Engineer: The target is a helix-turn-helix transcriptional regulator from Lactobacillales. The site is a largely helical surface with adjoining loops, and our design is an 87-residue minibinder.

Target sequence: MTTWKKFKKSITSIPEDEMTIIDTLSYLQSERIRRGISQKYLAEKIGMKQPQLAKIERMESVPSLTTLNRYAHGLGLEIRMQIIPESKLTSN

Starting binder: SFDVSKLSRYERIFVFMNLIYILGKHGVLSKKQQNKYRKRFFKLIGFDDEGDFDEDEDFDEDEEFNDEANVALLQLLLKLARKVIHQ

Co-folded model of the target and the binder:
């Protein structure tokens, strides 16, 4: 995926935080599919209505951190965040 | 250059989801078009997703797993995305 990261950087009209959320959702959905877990089953497991989960997976809204955590926990995964210095902060 | 034909099936899912978001955000694809491409993409990759379907379903019996068609779909979406990032 190194070439994909290079391509994504050429897209400057979308905020980087939005792209990070979409990468996270794309990974989680790919993992659900890899495990053969239906959307219906996952929604039930995490206490969510299937239409609500479908909307999240279609990326029709930006999910909250709480929603992302519920999704990940339903797959037996954990989301961990790291705060790092932004190298460009001093140039602003 | 970015060559989608060399991606694994799961890497293609990752790329597809990003491309659909980018194209929708830039107004190139309507929500209905995005959902149509989602349905077709997953059908071509050999995964039956029981997601919400709001449109006519007259083409899904003719479109089964087809790796070459799946790659072609990604190449089309990538071509559309490139037009947006240069405008």
């Amino acid at each position: 995926m190194t070439t994909w990261k290079k391509f994504k950087k050429s897209i400057t009209s979308i905020p980087e935080d939005e792209m990070t959320i979409i990468d996270t959702l794309s990974y989680l959905q790919s993992e659900r599919i890899r495990r053969g877990i239906s959307q219906k089953y996952l929604a039930e497991k995490i206490g969510m209505k299937q239409p609500q989960l479908a909307k999240i997976e279609r990326m029709e809204s930006v999910p909250s951190l709480t929603t992302l955590n519920r999704y990940a926990h339903g797959l037996g995964l954990e989301i961990r965040m790291q705060i790092i210095p932004e190298s460009k902060l001093t140039s602003n | 250059s970015f060559d989608v034909s060399k991606l694994s099936r799961y890497e293609r899912i990752f790329v597809f989801m990003n491309l659909i978001y980018i194209l929708g955000k830039h107004g190139v694809l309507s929500k209905k078009q995005q959902n149509k491409y989602r349905k077709r993409f997953f059908k071509l990759i050999g995964f039956d997703d029981e997601g919400d379907f709001d449109e006519d379903e007259d083409f899904d019996e003719d479109e089964e797993f087809n790796d070459e068609a799946n790659v072609a779909l990604l190449q089309l979406l990538l071509k559309l995305a490139r037009k947006v990032i240069h405008q």

Analyst: The structures are modelled, so every effect on binding is a prediction rather than a measurement. Each mutant is compared with the parent, meaning the best design so far.

Engineer: If we make L78F, do we lose predicted affinity?

Analyst: No, predicted affinity is kept. In the binder's third helix, leucine and phenylalanine both rest against target F7, and the larger ring finds no new partner. The starting design remains the parent.

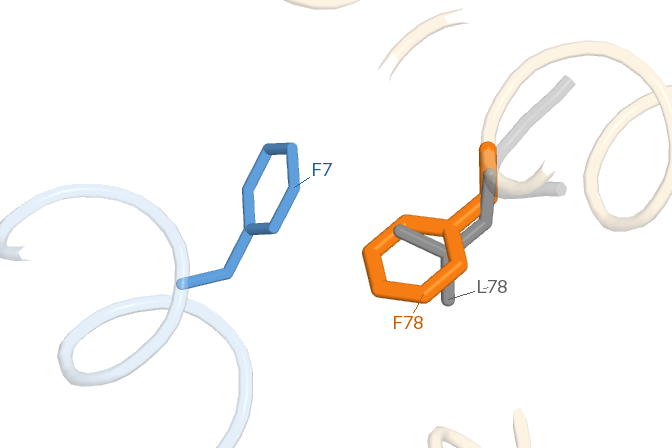
L78F beside target F7, with the old side chain gray, the new one orange and the target residue blue. Each close-up shows one of several predicted models, with close polar atoms joined by dashes; some don't hold up in repeat predictions, and the text doesn't count them.

Engineer: Give a verdict on N18I: is predicted binding tighter, looser, or the same?

Analyst: Tighter, as modelled. The asparagine in the binder's first helix lies against target W4, whereas isoleucine meets target I11, I14, M19 and I22. Those are all nonpolar, so a hydrocarbon side chain probably suits them better than an amide. Elsewhere, binder Y10 gains a hydrogen bond to target D23, while binder K25 loses its salt bridge to target E18. This mutant becomes the parent.

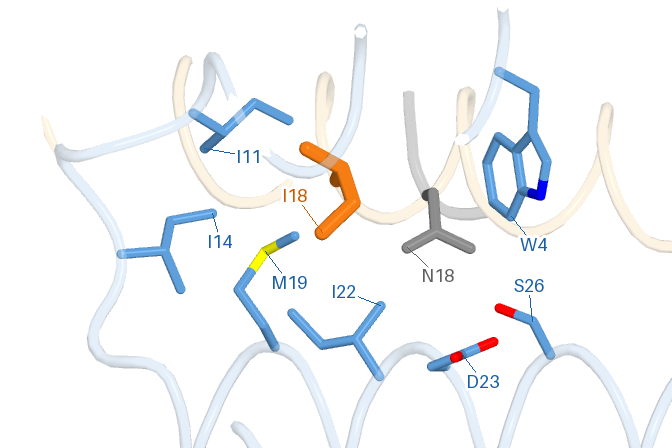
N18I among target W4, I11, I14, M19 and I22.

Engineer: Rate V15H: helps, hurts, or neutral?

Analyst: Neutral, by prediction. This first-helix valine touches target F7; histidine instead leans on target W4 and hydrogen bonds to it. The binder's K25 salt bridge returns, but binder Y10 and E11 lose touch with target W4, so gains and losses may cancel. We keep valine.

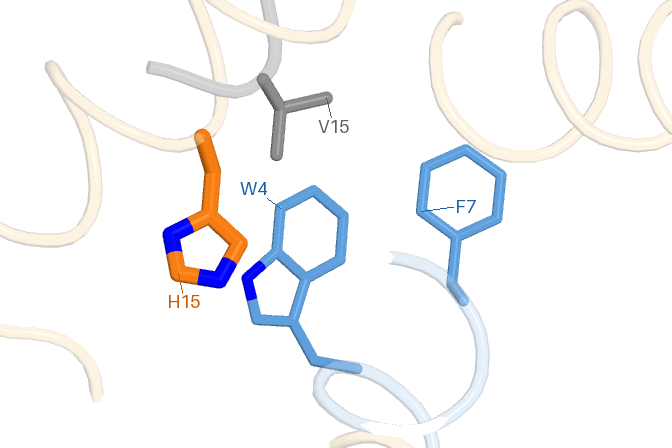
V15H with target W4 and F7.

Engineer: What is your best estimate: does E50G strengthen, weaken or preserve binding?

Analyst: Preserves it, by this estimate. The glutamate sits in a binder loop with no steady partner on the target, and glycine only grazes target Q50. There seems to be little to lose by removing the side chain. The parent is unchanged.

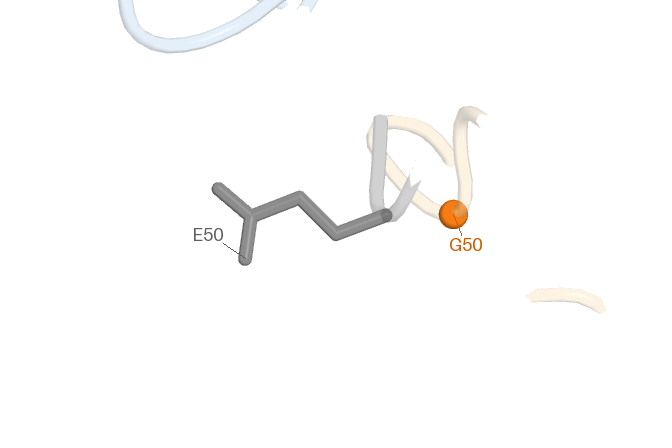
E50G, with the old binder laid onto the new pose and no target residue near enough to draw.

Engineer: Would you expect F14I to bind less well than the parent?

Analyst: No, I would expect better binding. The first-helix phenylalanine contacts target W4, K8, M19, I22, D23 and S26, while isoleucine sits on target S26, Y27 and S30. Binder Y10 gives up its hydrogen bond to target D23, but binder Y10, I13 and M17 now reach target R34, I33 and Q29, respectively. The smaller side chain may let the helix settle along that stretch. F14I joins N18I in the parent.

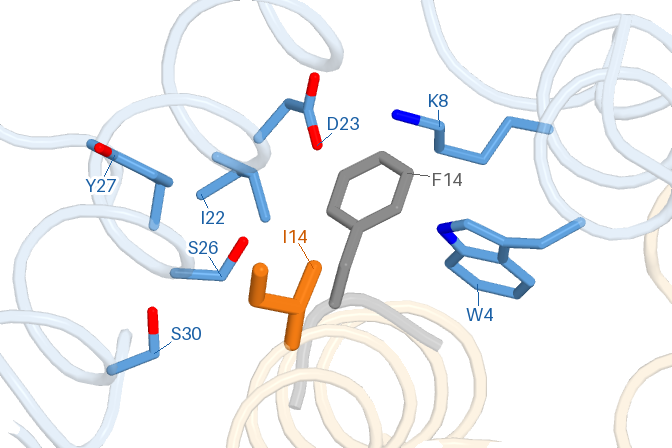
F14I with target W4, K8, I22, D23, S26, Y27 and S30.

Engineer: Compared with that parent, does M17Y improve predicted binding?

Analyst: No, predicted binding declines sharply. Methionine, also in the first helix, fits against target S26, Q29 and M59. Tyrosine adds contact with target L25 and hydrogen bonds to target Q29 and the backbone of target E57. However, the pose shifts, and binder Y10 and I13 come off target R34 and I33. The rigid ring may be too bulky for the original fit, and we leave it out.

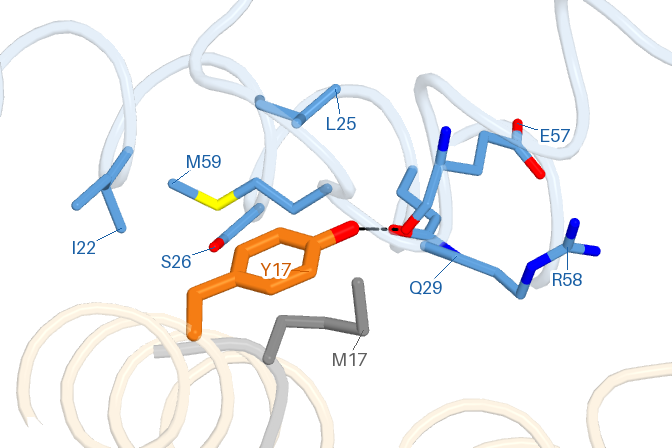
M17Y with target L25, S26, Q29, E57 and M59.

Engineer: If we make Y21R, do we lose predicted affinity?

Analyst: Yes, computed affinity falls a long way. This first-helix tyrosine covers target I14, I22 and M59 and hydrogen bonds to target E18. Arginine keeps both isoleucine contacts and forms a salt bridge with that glutamate, but loses the methionine. The ring probably supplies a broad nonpolar face that a charge pair cannot replace. Tyrosine stays.

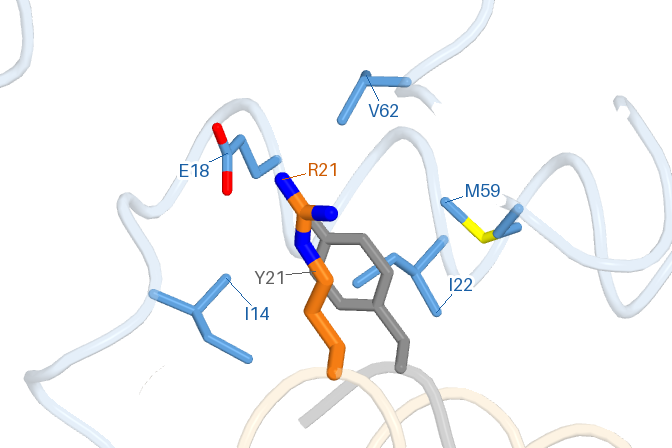
Y21R with target I14, E18, I22, M59 and V62.

Engineer: Your verdict on G51T: tighter, looser, or the same?

Analyst: The same, in the prediction. This binder loop glycine brushes target Q39 and A54, and threonine makes equally faint contact with target S38, Q39 and Q50. The added side chain finds no firm hold and is not carried forward.

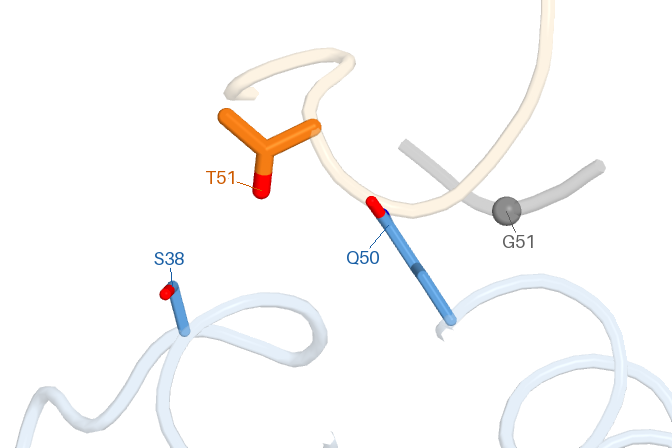
G51T near target S38 and Q50, with the old binder laid onto the new pose.

Engineer: Rate E50G again, now that the parent carries F14I: helps, hurts, or neutral?

Analyst: Predicted to be neutral again. Glutamate and glycine both just skim target Q39 and Q50, which suggests that this loop's charge at position 50 matters little in either background. The parent keeps glutamate.

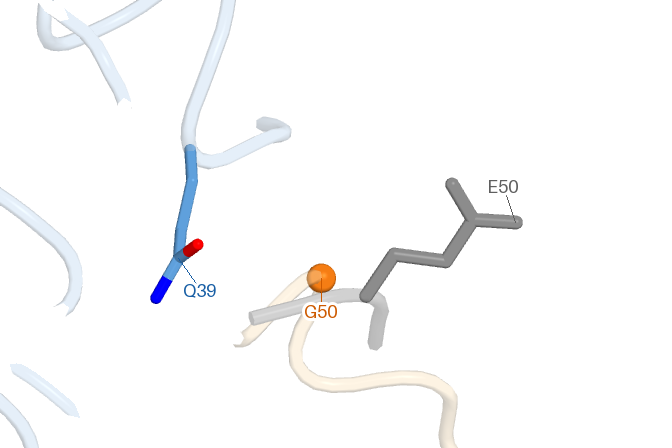
E50G near target Q39.

Engineer: By your best estimate, does F42V strengthen, weaken or preserve binding?

Analyst: Weakens it, by this estimate. Phenylalanine reaches from the binder's second helix to target I33, while valine makes no lasting target contact. A backbone hydrogen bond from binder I85 to target T12 also goes. Valine is nonpolar too, but apparently too short to span the gap, so phenylalanine stays.

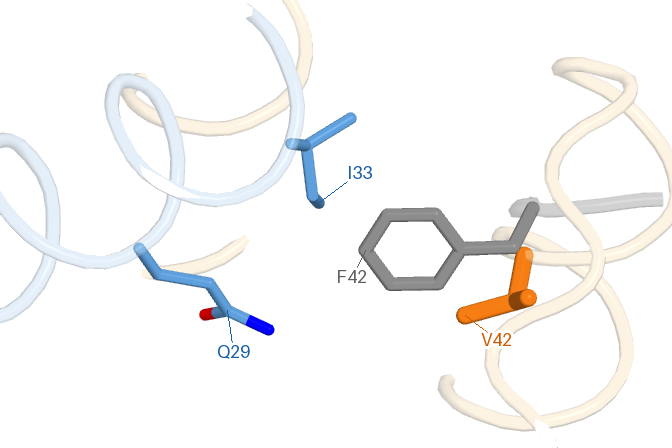
F42V with target Q29 and I33.

Engineer: Is the Q87Y mutant expected to bind less well than the parent?

Analyst: Yes, it is predicted to bind much more weakly. The binder's last residue hardly meets target S13 as glutamine and has no stable partner as tyrosine. Binder K25 loses contact with target I14, and the backbone of binder I85 loses its hydrogen bond to target T12. The tail may be disturbed, but these contacts do not explain so large a drop. We retain glutamine.

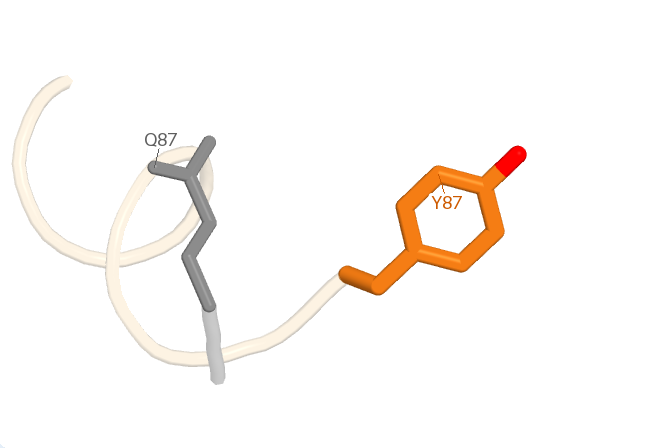
Q87Y, with the old binder laid onto the new pose and no target residue near enough to draw.

Engineer: Against the parent, does R38A improve predicted binding?

Analyst: No, modelled binding declines. This second-helix arginine lies along target R58 and hydrogen bonds to its backbone. Alanine still touches that residue and removes the pairing of like charges, but its side chain cannot make the bond. That bond plausibly outweighs the repulsion, and a new one from binder N35 to target R58 does not appear to compensate. Arginine stays.

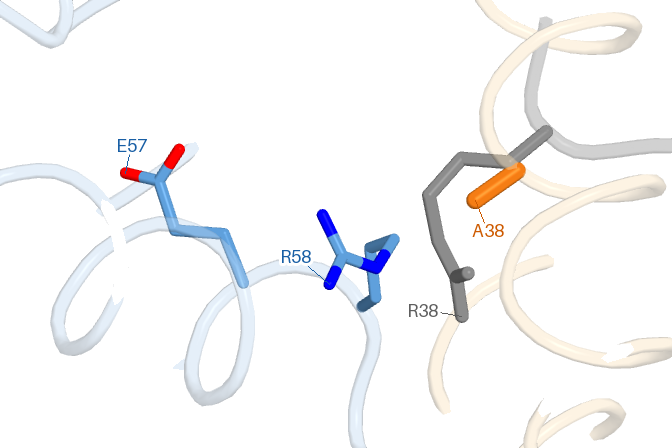
R38A with target E57 and R58.

Engineer: If we make K25N, do we lose predicted affinity?

Analyst: Yes, predicted affinity falls steeply. In the current parent, this first-helix lysine rests on target I14 and forms a salt bridge with target E18. Asparagine, shorter and uncharged, only grazes target S13. The binder moves, and its Y10 and I13 leave target R34 and I33. Lysine's reach and charge probably help position the helix, and we keep it.

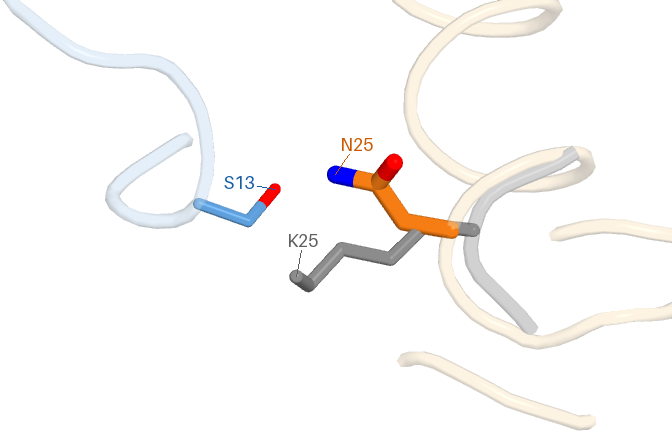
K25N near target S13, with the old binder laid onto the new pose.

Engineer: Give a verdict on M17R: tighter, looser, or the same?

Analyst: Looser, as computed. Arginine gives up methionine's contact with target M59, reaches target I22 and L25, and hydrogen bonds to target S26, Q29 and the E57 backbone. As with tyrosine, the pose changes and binder Y10 and I13 lose target R34 and I33. Extra hydrogen bonds seem not to pay for accommodating a larger residue. The parent stands.

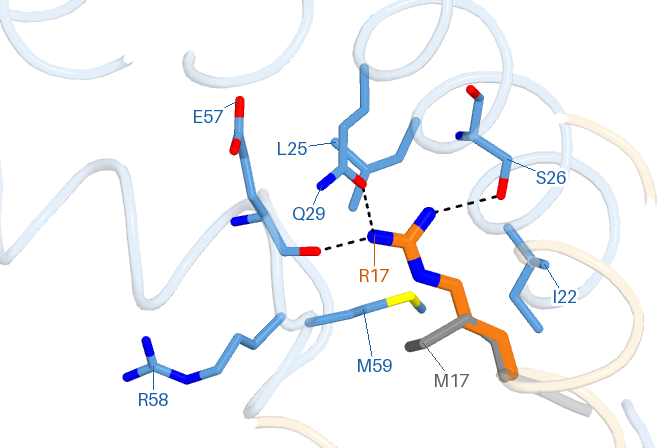
M17R with target I22, L25, S26, Q29, E57 and M59, the old binder laid onto the new pose.

Engineer: Rate M17P: helps, hurts, or neutral?

Analyst: Helps, according to the prediction. Proline stays against target S26 and M59 and lets go of target Q29. Target S26 now hydrogen bonds to the backbone of binder I14 and touches binder I18. Proline often disrupts helices because it lacks a backbone amide hydrogen, but here its compact ring may allow a closer approach, which would fit the losses with both larger residues. This swap enters the parent.

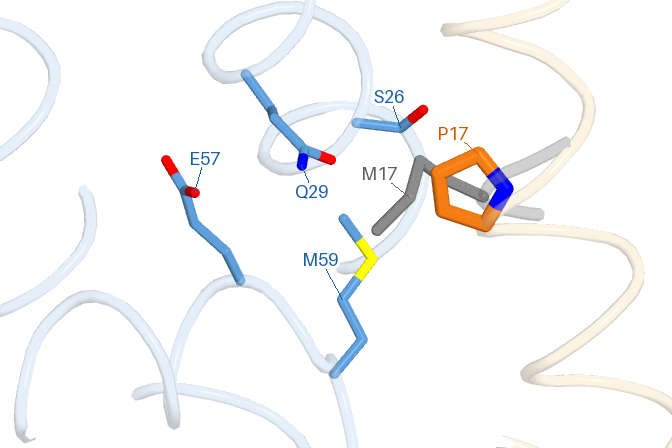
M17P with target S26, Q29, E57 and M59.

Engineer: What is your estimate for L76F: does it strengthen, weaken or preserve binding?

Analyst: It is expected to preserve it. Neither leucine nor phenylalanine at this third-helix position holds a contact with the target, so the extra nonpolar surface seems to go unused. Leucine stays.

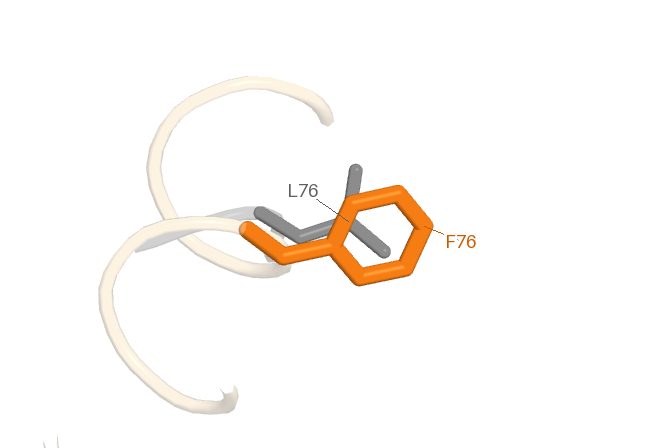
L76F, with no target residue near enough to draw.

Engineer: Would you expect D62N to bind less well than the parent?

Analyst: No, comparable binding is expected. This binder loop position has no steady target partner as either the acid or the neutral amide. Binder Y21 regains contact with target M59, without evident benefit, and the swap is not kept.

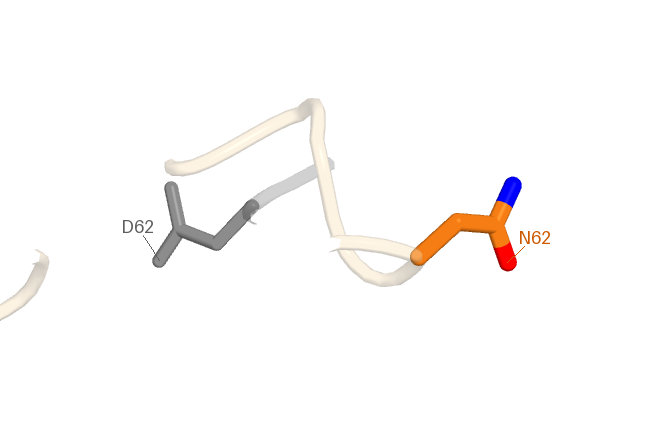
D62N, with the old binder laid onto the new pose and no target residue near enough to draw.

Engineer: Which design is best overall?

Analyst: The one carrying N18I, F14I and M17P, all in the first helix. It is predicted to bind far better than the start, and its interface is modelled with confidence.

Final binder: SFDVSKLSRYERIIVFPILIYILGKHGVLSKKQQNKYRKRFFKLIGFDDEGDFDEDEDFDEDEEFNDEANVALLQLLLKLARKVIHQ

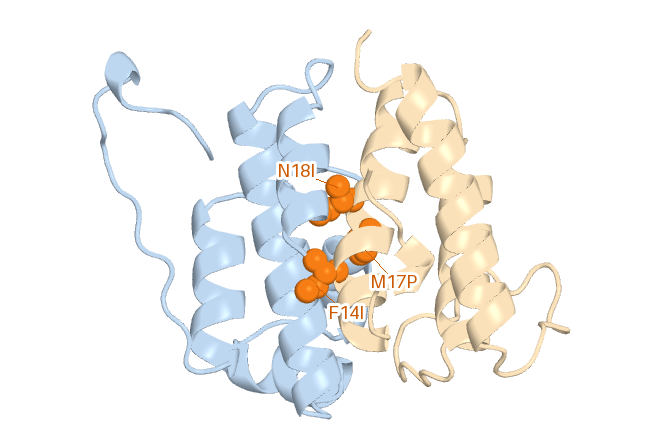
The final complex, with the target pale blue, the binder pale orange and the side chains changed by F14I, M17P and N18I as orange spheres.

Engineer: What does this target want from a binder?

Analyst: The predictions favor compact, nonpolar side chains in the middle of the binder's first helix. In the final model, binder I14 sits on target S30, binder P17 on target S26 and M59, and binder I18 on target W4, D23 and S26. That last isoleucine has changed partners since its introduction, so contacts need rechecking as swaps accumulate.

Around that center, they favor side chains with reach: an aromatic ring with a hydroxyl at binder position 21 and a long positive residue at 25, both engaging target I14 and E18. From the second helix, binder R38 supplies a hydrogen bond to the backbone of target R58, and binder F42 supplies a large nonpolar contact with target I33.

They disfavor bulky residues at binder position 17, even those that add hydrogen bonds, along with arginine at 21, shortening at 25, 38 or 42, and tyrosine at 87. The swaps tried at binder positions 15, 50, 51, 62, 76 and 78 leave predicted binding about where it is.